The binder covers a largely hydrophobic, mostly helical surface of an HTH hxlR-type domain-containing protein from Mycobacteriales. It starts as a minibinder of 67 residues, with two helices that lie against this surface. All structures and effects on binding described here come from prediction, and none from laboratory measurement.

Target sequence: MQAGAYIDSVSESSTLAYDVFAKKCPSRQVFEHVTGKWGALVLGTLGTGPQRFGEIRAQVEGISDRMLTQTLRTLCDDGLAVRATASPAHPDYQLTDAGQVVAVAVRTLIAAVEAAMERGAGG

Starting binder: QSIFDRKFTEEQLKEIERLAKEKAPKAVEEAYKKHPGLSERERKRVYEMGKETLEKLIETLKRNNNQ

Predicted structure:
């Protein structure tokens, strides 16, 4: 292995959107995609592991097939998710390492919002 | 339905930020239990990146709230 290769991914699904050893953060544009109408919700479903398209759709109430397709493409283009093509009849989507970091941050913020909104219940 | 589309008072935003920062260290540690091959140095870097990511998400929440 070359000394400059921090993450040497061998699968099509493993290219990192940002290399943790290069200390790169997602761009502002990526955060705008994640915080858009569907990005955080779709990203959150993938936090529990790989999901098929239909499984994601079932967990995100109100999302259409067109919106989910577009959202997943954007997350993949941003390097937060990958489409596993090893099973072309039933592709799974899963988070990259960068996607895991973003998904944890998103889920943490959602939990904080929920807790703050319930503050009056004994807070 | 997205929290980034909701409006919050300044008091609510302060509480959200406080709670998010309080919860983040444990959430990041739990995520890393699924990646046992990471060295201590690697874990520290991903942890710091996670905190920076959360800070940027909070900035976005605040910015959208001012719209």

Each round is compared with the reference, the best design so far. Swapped residues always belong to the binder, and the residues they touch belong to the target.

## Round 1: positions 27 and 45

Ala27, which grazes Val104 and Thr108, goes to Val, and Arg45, which grazes Phe21, goes to Tyr. Predicted binding is essentially unchanged, so the starting design remains the reference. Val27 settles against Val104 and Tyr45 against Tyr18, but these added contacts bring no evident benefit.

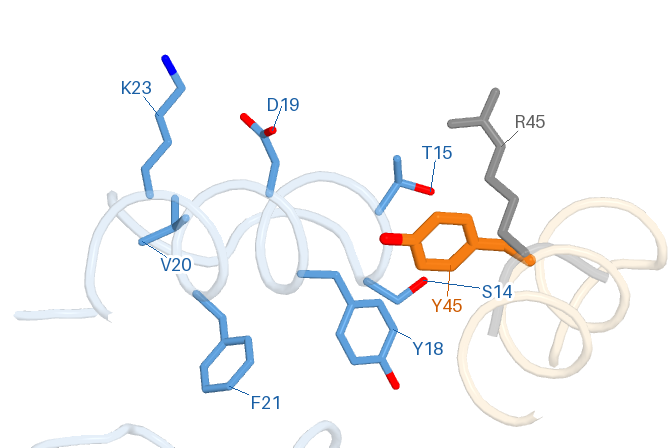
Arg45 to Tyr near the target's Tyr18 and Phe21, with the old side chain gray, the new one orange and target residues blue. The close-ups each come from a single predicted structure, whose polar contacts are dashed; the text follows the consensus of the predictions, so the two can differ.

## Round 2: positions 16, 20 and 42

The swaps are Ile16 to Leu, Ala20 to Pro and Glu42 to Gly. Ile16 rests on Val113, Ala20 brushes Thr108, Leu109 and Ala112, and Glu42 has no lasting contact. The predicted loss is large. Leu16 adds Ala112, but the binder shifts and its Leu19 leaves Ala115 and Ala116. Proline and glycine both destabilize helices, which may explain the result.

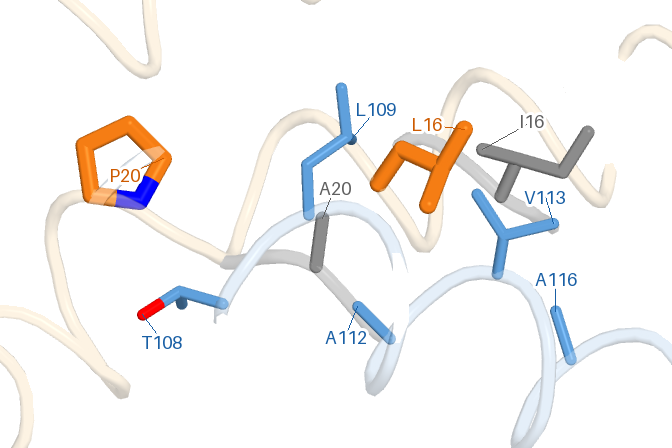
Ile16 to Leu and Ala20 to Pro, beside the target's Leu109, Ala112 and Val113.

## Round 3: positions 49 and 53

In the second helix, Met49 goes to Phe and Thr53 to Val. Met49 touches only Val101, while Thr53 meets Phe31, Val102 and Ala105. The pair is expected to enhance affinity and becomes the reference.

In a shifted pose, Phe49 nestles among Phe21, Pro26, Val30, Phe31, Val34 and Val102, and Val53 meets Phe31, Val34, Thr35 and Ala105. The binder's Phe4 now reaches Lys37 and Ala40. An aromatic ring and a methyl in place of a hydroxyl probably suit this greasy patch, though their shares cannot be separated.

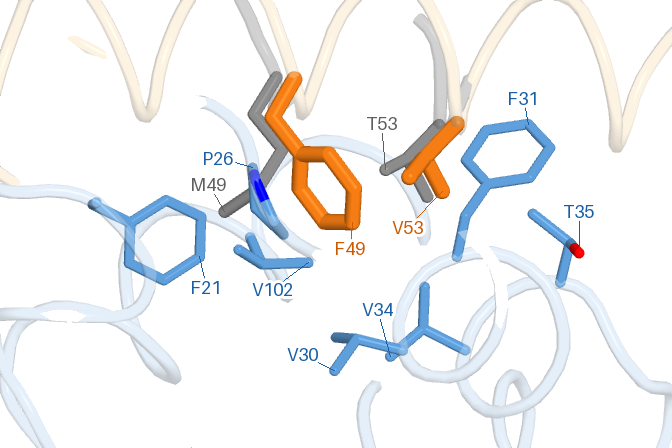
Met49 to Phe and Thr53 to Val near the target's Phe21, Phe31 and Val34, with the old binder laid onto the new pose.

## Round 4: positions 45 and 53

Arg45 goes to Trp, and Val53 returns to Thr. In the reference, Arg45 lies along Phe21, Lys23 and Lys24 and hydrogen-bonds to the backbone of Ala22 and Lys23; Val53 sits against Phe31 and its neighbors. The variant scores far below the reference. Trp45 keeps only the two lysines, Thr53 touches just Val102 and Ala105, and the binder's Val46 and Phe49 lose Phe21. Either swap could be loosening the hydrophobic cluster.

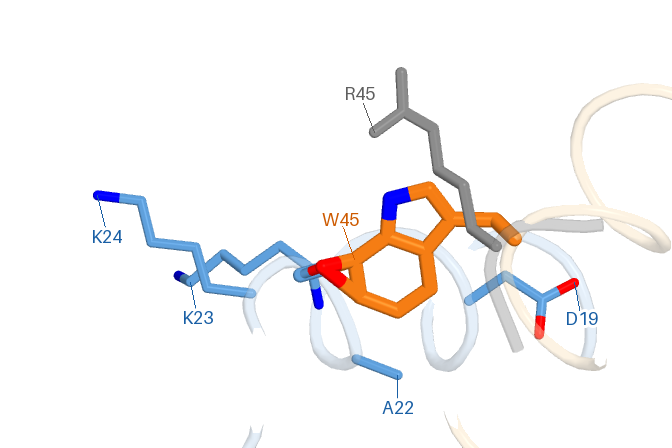
Arg45 to Trp beside the target's Ala22, Lys23 and Lys24, with the old binder laid onto the new pose.

## Round 5: positions 6, 15 and 38

This round changes Arg6 to Lys, Glu15 to Arg and Leu38 to Met. Arg6 touches Met117, Glu15 touches Ala116 and forms a salt bridge with Arg119, and Leu38 covers Tyr18, Asp97 and Ala98. Predicted binding is weaker. The pose moves, Lys6 and Met38 hold no steady contact, and Arg15 lies against Ala116 and Arg119. Lost packing and neighboring positive charges may both contribute.

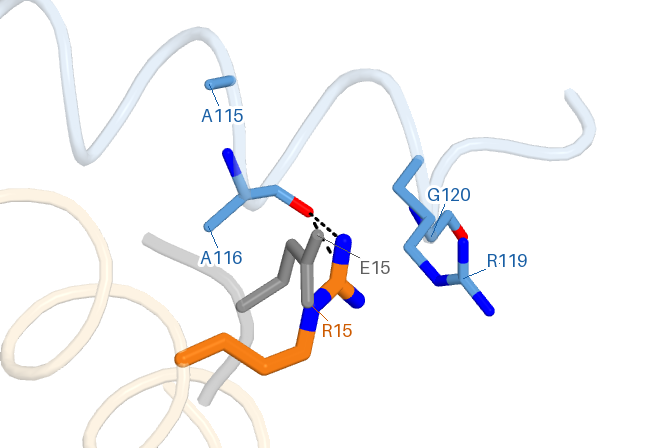
Glu15 to Arg, near the target's Ala116 and Arg119.

## Round 6: positions 37, 45 and 61

Gly37 goes to Ile, Arg45 to Trp and Leu61 to Asn. The backbone of Gly37, in the loop between the helices, hydrogen-bonds to Asp97; Arg45 holds the stretch from Phe21 to Lys24; Leu61 rests on Leu109. The design comes out far behind in the prediction, with no reliable placement on the target. Making a hydrophobic contact polar is one plausible cost, but there are no dependable contacts to check.

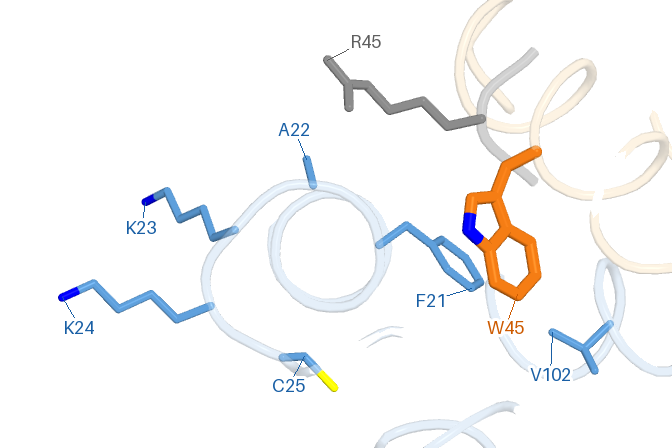
Arg45 to Trp, with the target's Phe21, Ala22, Lys23 and Lys24.

## Round 7: positions 15, 16 and 46

The swaps are Glu15 to Asp, Ile16 to Phe and Val46 to Tyr. Glu15 pairs with Arg119, Ile16 lies on Ala112, Val113 and Ala116, and Val46 meets Phe21 and Val101. Together they are expected to reduce affinity sharply. Asp15 loses contact and Phe16 gives up Ala112. Tyr46 adds Asp97 and Ala98, yet the binder's Leu38 and Glu42 leave Tyr18, suggesting that the larger rings fit poorly.

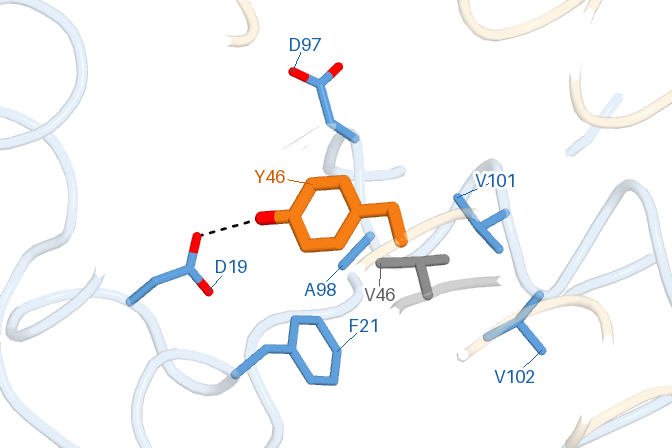
Val46 to Tyr, among the target's Phe21, Asp97, Ala98 and Val101.

## Round 8: position 57

The only swap is Leu57 to Asp, at a second-helix position surrounded by Thr35, Ala40, Val106 and Leu109. A large predicted loss follows. Asp57 retains only Leu109, and distant contacts with Leu41 and Tyr18 also disappear. The short, charged side chain probably fails to fill the site and pays heavily for shedding water among nonpolar neighbors.

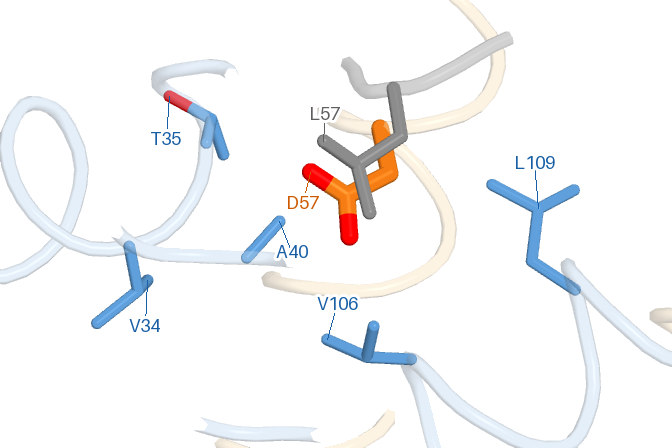
Leu57 to Asp, amid the target's Thr35, Ala40, Val106 and Leu109.

## Round 9: positions 4, 5 and 15

Phe4 goes to Ala, Asp5 to Thr and Glu15 to Asp. Phe4 lies against Lys37, Ala40 and Leu41, while Asp5 and Glu15 form salt bridges with Lys37 and Arg119, respectively. The result scores below the reference. In an altered pose, Ala4 touches only Thr35 and Thr5 has no steady partner. Asp15 keeps its salt bridge, so the weakened grip of the N-terminal loop seems the likelier cause.

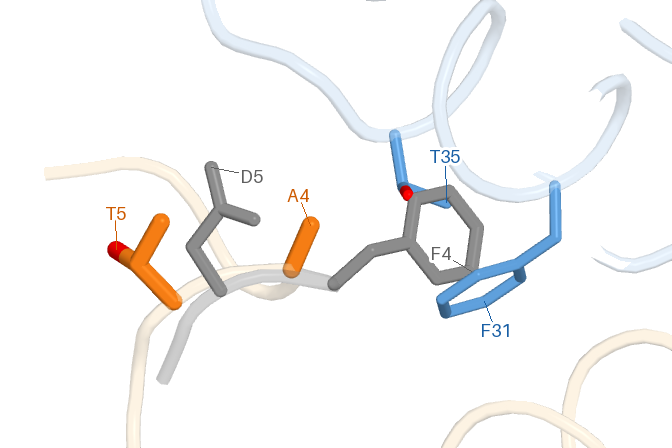
Phe4 to Ala and Asp5 to Thr near the target's Phe31 and Thr35, with the old binder laid onto the new pose.

## Round 10: positions 1, 8 and 16

Here Gln1 goes to Ile, Phe8 to Leu and Ile16 to Glu. Gln1 makes a backbone hydrogen bond to Glu61, Phe8 touches Val113 and Met117, and Ile16 spans Ala112, Val113 and Ala116. Predicted binding is much weaker, and no trustworthy pose emerges. Shrinking one partner of Val113 while charging another may undermine this hydrophobic patch.

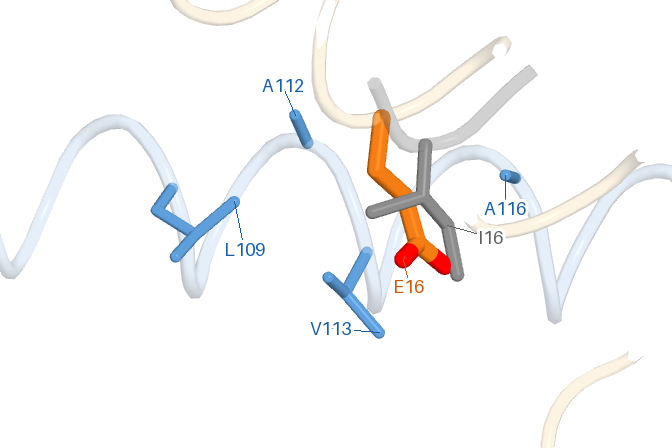
Ile16 to Glu, with the target's Ala112, Val113 and Ala116.

## Round 11: positions 12 and 37

Gln12, in faint contact with Ala116, Met117 and Gly120, goes to Phe. Gly37, whose backbone bonds to Asp97, goes to Lys. This pair falls far behind in the prediction. The binder cannot be placed with confidence, so contacts do not reveal which swap is responsible.

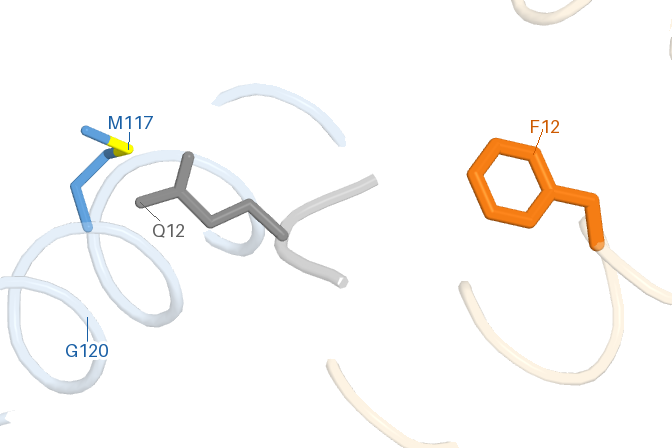
Gln12 to Phe near the target's Met117 and Gly120, with the variant laid onto the earlier design's pose.

## Round 12: positions 37, 42 and 46

The swaps are Gly37 to Ala, Glu42 to Lys and Val46 to Met. Gly37 bonds to Asp97, Glu42 touches Tyr18 and Ala22, and Val46 touches Phe21 and Val101. The set is expected to reduce affinity. Ala37 and Lys42 make no lasting contact, Met46 trades Phe21 for Asp97, and the pose shifts. Reduced packing around Tyr18 and Phe21 is a possible reason.

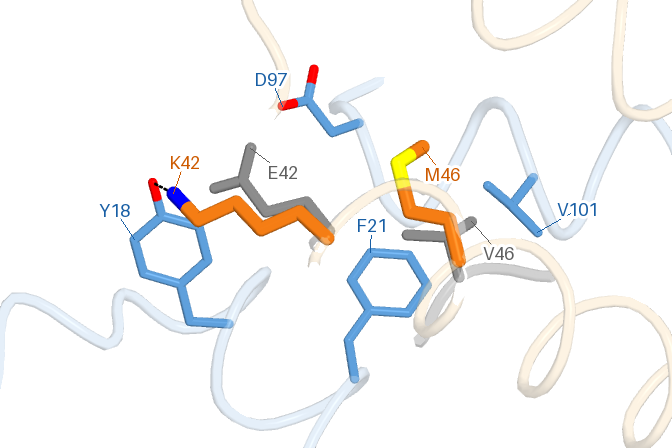
Val46 to Met and Glu42 to Lys near the target's Tyr18, Phe21 and Val101, with the old binder laid onto the new pose.

## Round 13: positions 2, 50 and 52

Ser2, which touches Leu41, goes to Asn. Gly50 goes to Ala and Glu52 to Arg; these only skim Ala105 and Phe31, respectively. The trio brings a predicted gain and is carried forward as the reference.

Asn2 keeps Leu41 and adds a hydrogen bond to the backbone of Glu61, while Arg52 lays its long side chain against Phe31. Ala50 makes only light contact with Val101 and Ala105, but may steady the helix. Any of the three could contribute.

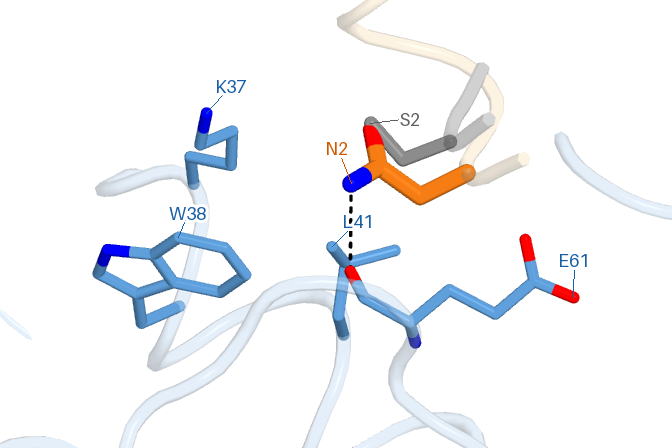
Ser2 to Asn, near the target's Leu41 and Glu61.

## Round 14: position 15

Glu15, which touches Ala116 and pairs with Arg119, goes to Phe. The variant scores level with the reference, which stays. Phe15 spreads over Ala115, Ala116 and Arg119. The salt bridge thus appears dispensable, perhaps because the ring's packing compensates.

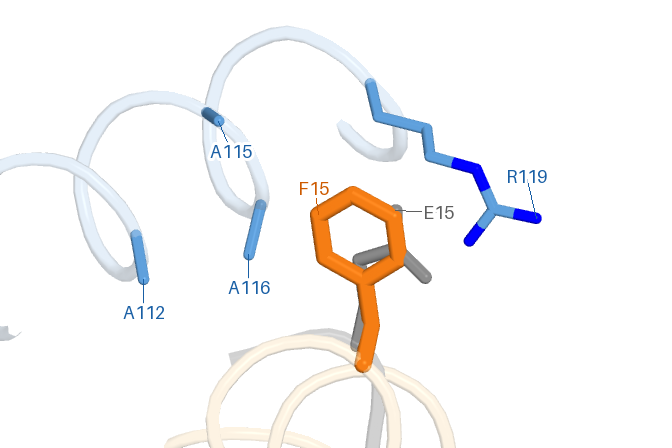
Glu15 to Phe, beside the target's Ala115, Ala116 and Arg119.

## Round 15: position 37

Gly37, which has no steady contact in the current reference, goes to Tyr. Predicted binding hardly moves, and the swap is not kept. Tyr37 merely brushes Asp97. This loop position apparently has room for a large side chain, so the losses in rounds 6, 11 and 12 cannot simply be blamed on removing glycine.

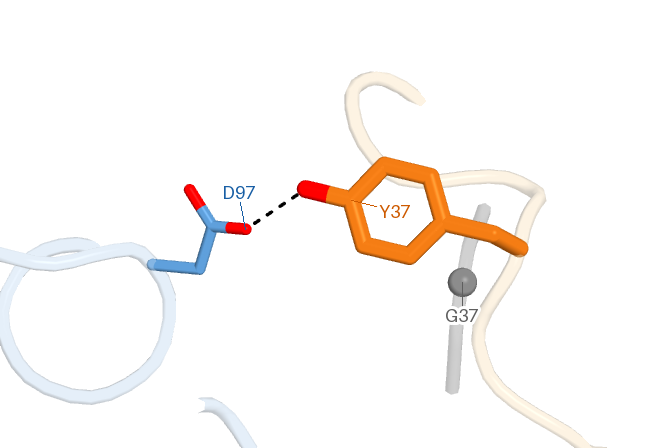
Gly37 to Tyr, near the target's Asp97.

## Round 16: positions 4 and 42

Phe4, lying against Lys37, Ala40 and Leu41, goes to Lys, and Glu42, touching Ala22, goes to Gln. The outcome is a predicted loss. Lys4 hydrogen-bonds to the backbone of Lys37 but lacks the ring's packing, and Gln42 makes only glancing contacts. The binder's Asn2, Ile3 and Asp5 lose Leu41, Leu109 and Lys37, respectively. As in round 9, Phe4 seems to help seat the whole loop.

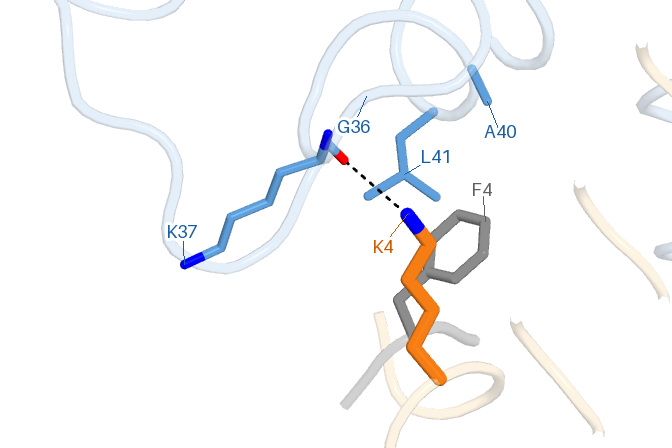
Phe4 to Lys, beside the target's Lys37, Ala40 and Leu41.

## Round 17: position 24

Ala24, a first-helix residue that just reaches Thr108, goes to Met. The design comes out ahead in the prediction and becomes the reference. Met24 extends onto Val104 and Ala105, and the binder's Val28 also gains Val104, although its Ala31 and His35 give up some interactions. The longer, flexible side chain probably fills a nonpolar gap that alanine leaves open.

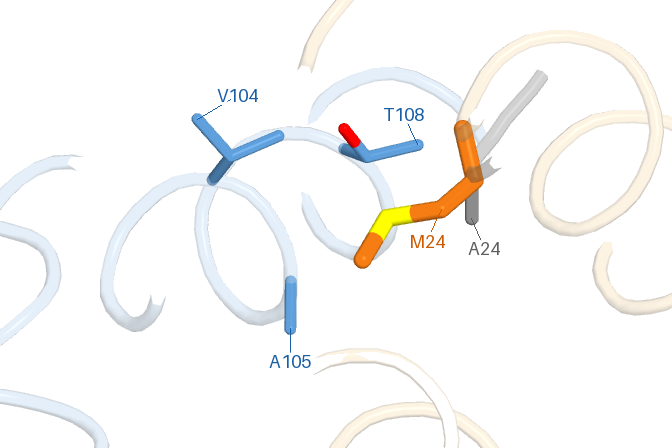
Ala24 to Met, near the target's Val104, Ala105 and Thr108.

## Round 18: positions 1, 16 and 19

The swaps are Gln1 to His, Ile16 to Glu and Leu19 to Ser. Gln1 grazes Glu61, Ile16 covers Ala112, Val113 and Ala116, and Leu19 rests on Ala112. Predicted binding is weaker, so the reference stands. His1 makes a backbone hydrogen bond to Glu61 and Glu16 keeps all three neighbors, but Ser19 scarcely reaches Ala112 and the binder's Met24 leaves Val104. Polar groups probably suit this nonpolar face poorly even when contact persists.

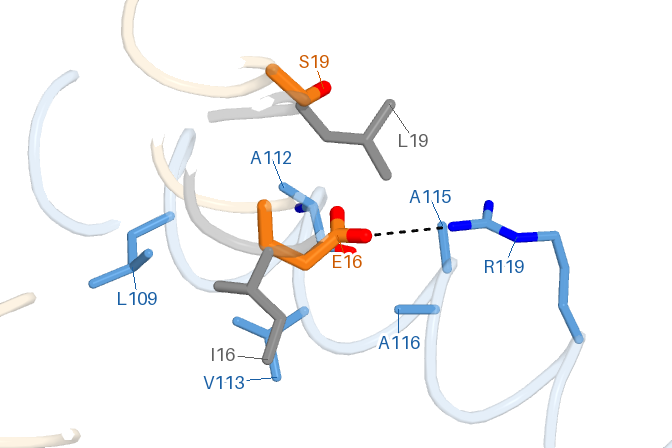
Ile16 to Glu and Leu19 to Ser, along the target's Ala112, Val113 and Ala116.

## What the target wants

The best design overall comes from round 17. It carries Ser2 to Asn, Ala24 to Met, Met49 to Phe, Gly50 to Ala, Glu52 to Arg and Thr53 to Val, and it scores far above the start, with a confidently predicted interface.

Final binder: QNIFDRKFTEEQLKEIERLAKEKMPKAVEEAYKKHPGLSERERKRVYEFAKRVLEKLIETLKRNNNQ

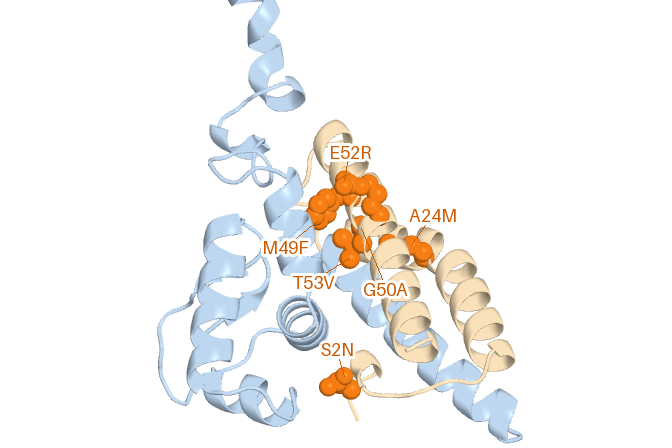
The final complex, with the target pale blue, the binder pale orange and side chains that differ from the start as orange spheres.

The predictions favor well-fitted hydrophobic side chains along the binder's second helix: an aromatic ring at 49 among the target's Phe21, Phe31 and Val34, compact valines at 46 and 53, and leucine at 57 against Val106 and Leu109. On the first helix, they favor methionine at 24 over the target's Val104 and Ala105, and aliphatic residues at 16 and 19 near Ala112. In the N-terminal loop, Phe4 and Phe8 cover the target's Leu41 and Val113, respectively, while Asp5 pairs with its Lys37.

Binder positions 15 and 37 each accept an aromatic ring with no predicted benefit. The clearest thing to avoid is a negative charge at 57. On less direct evidence, since the swaps come in groups, the predictions also disfavor polar residues at 16 and 19, removal of the ring at 4, bulkier residues at 46, and proline or glycine introduced into the helices.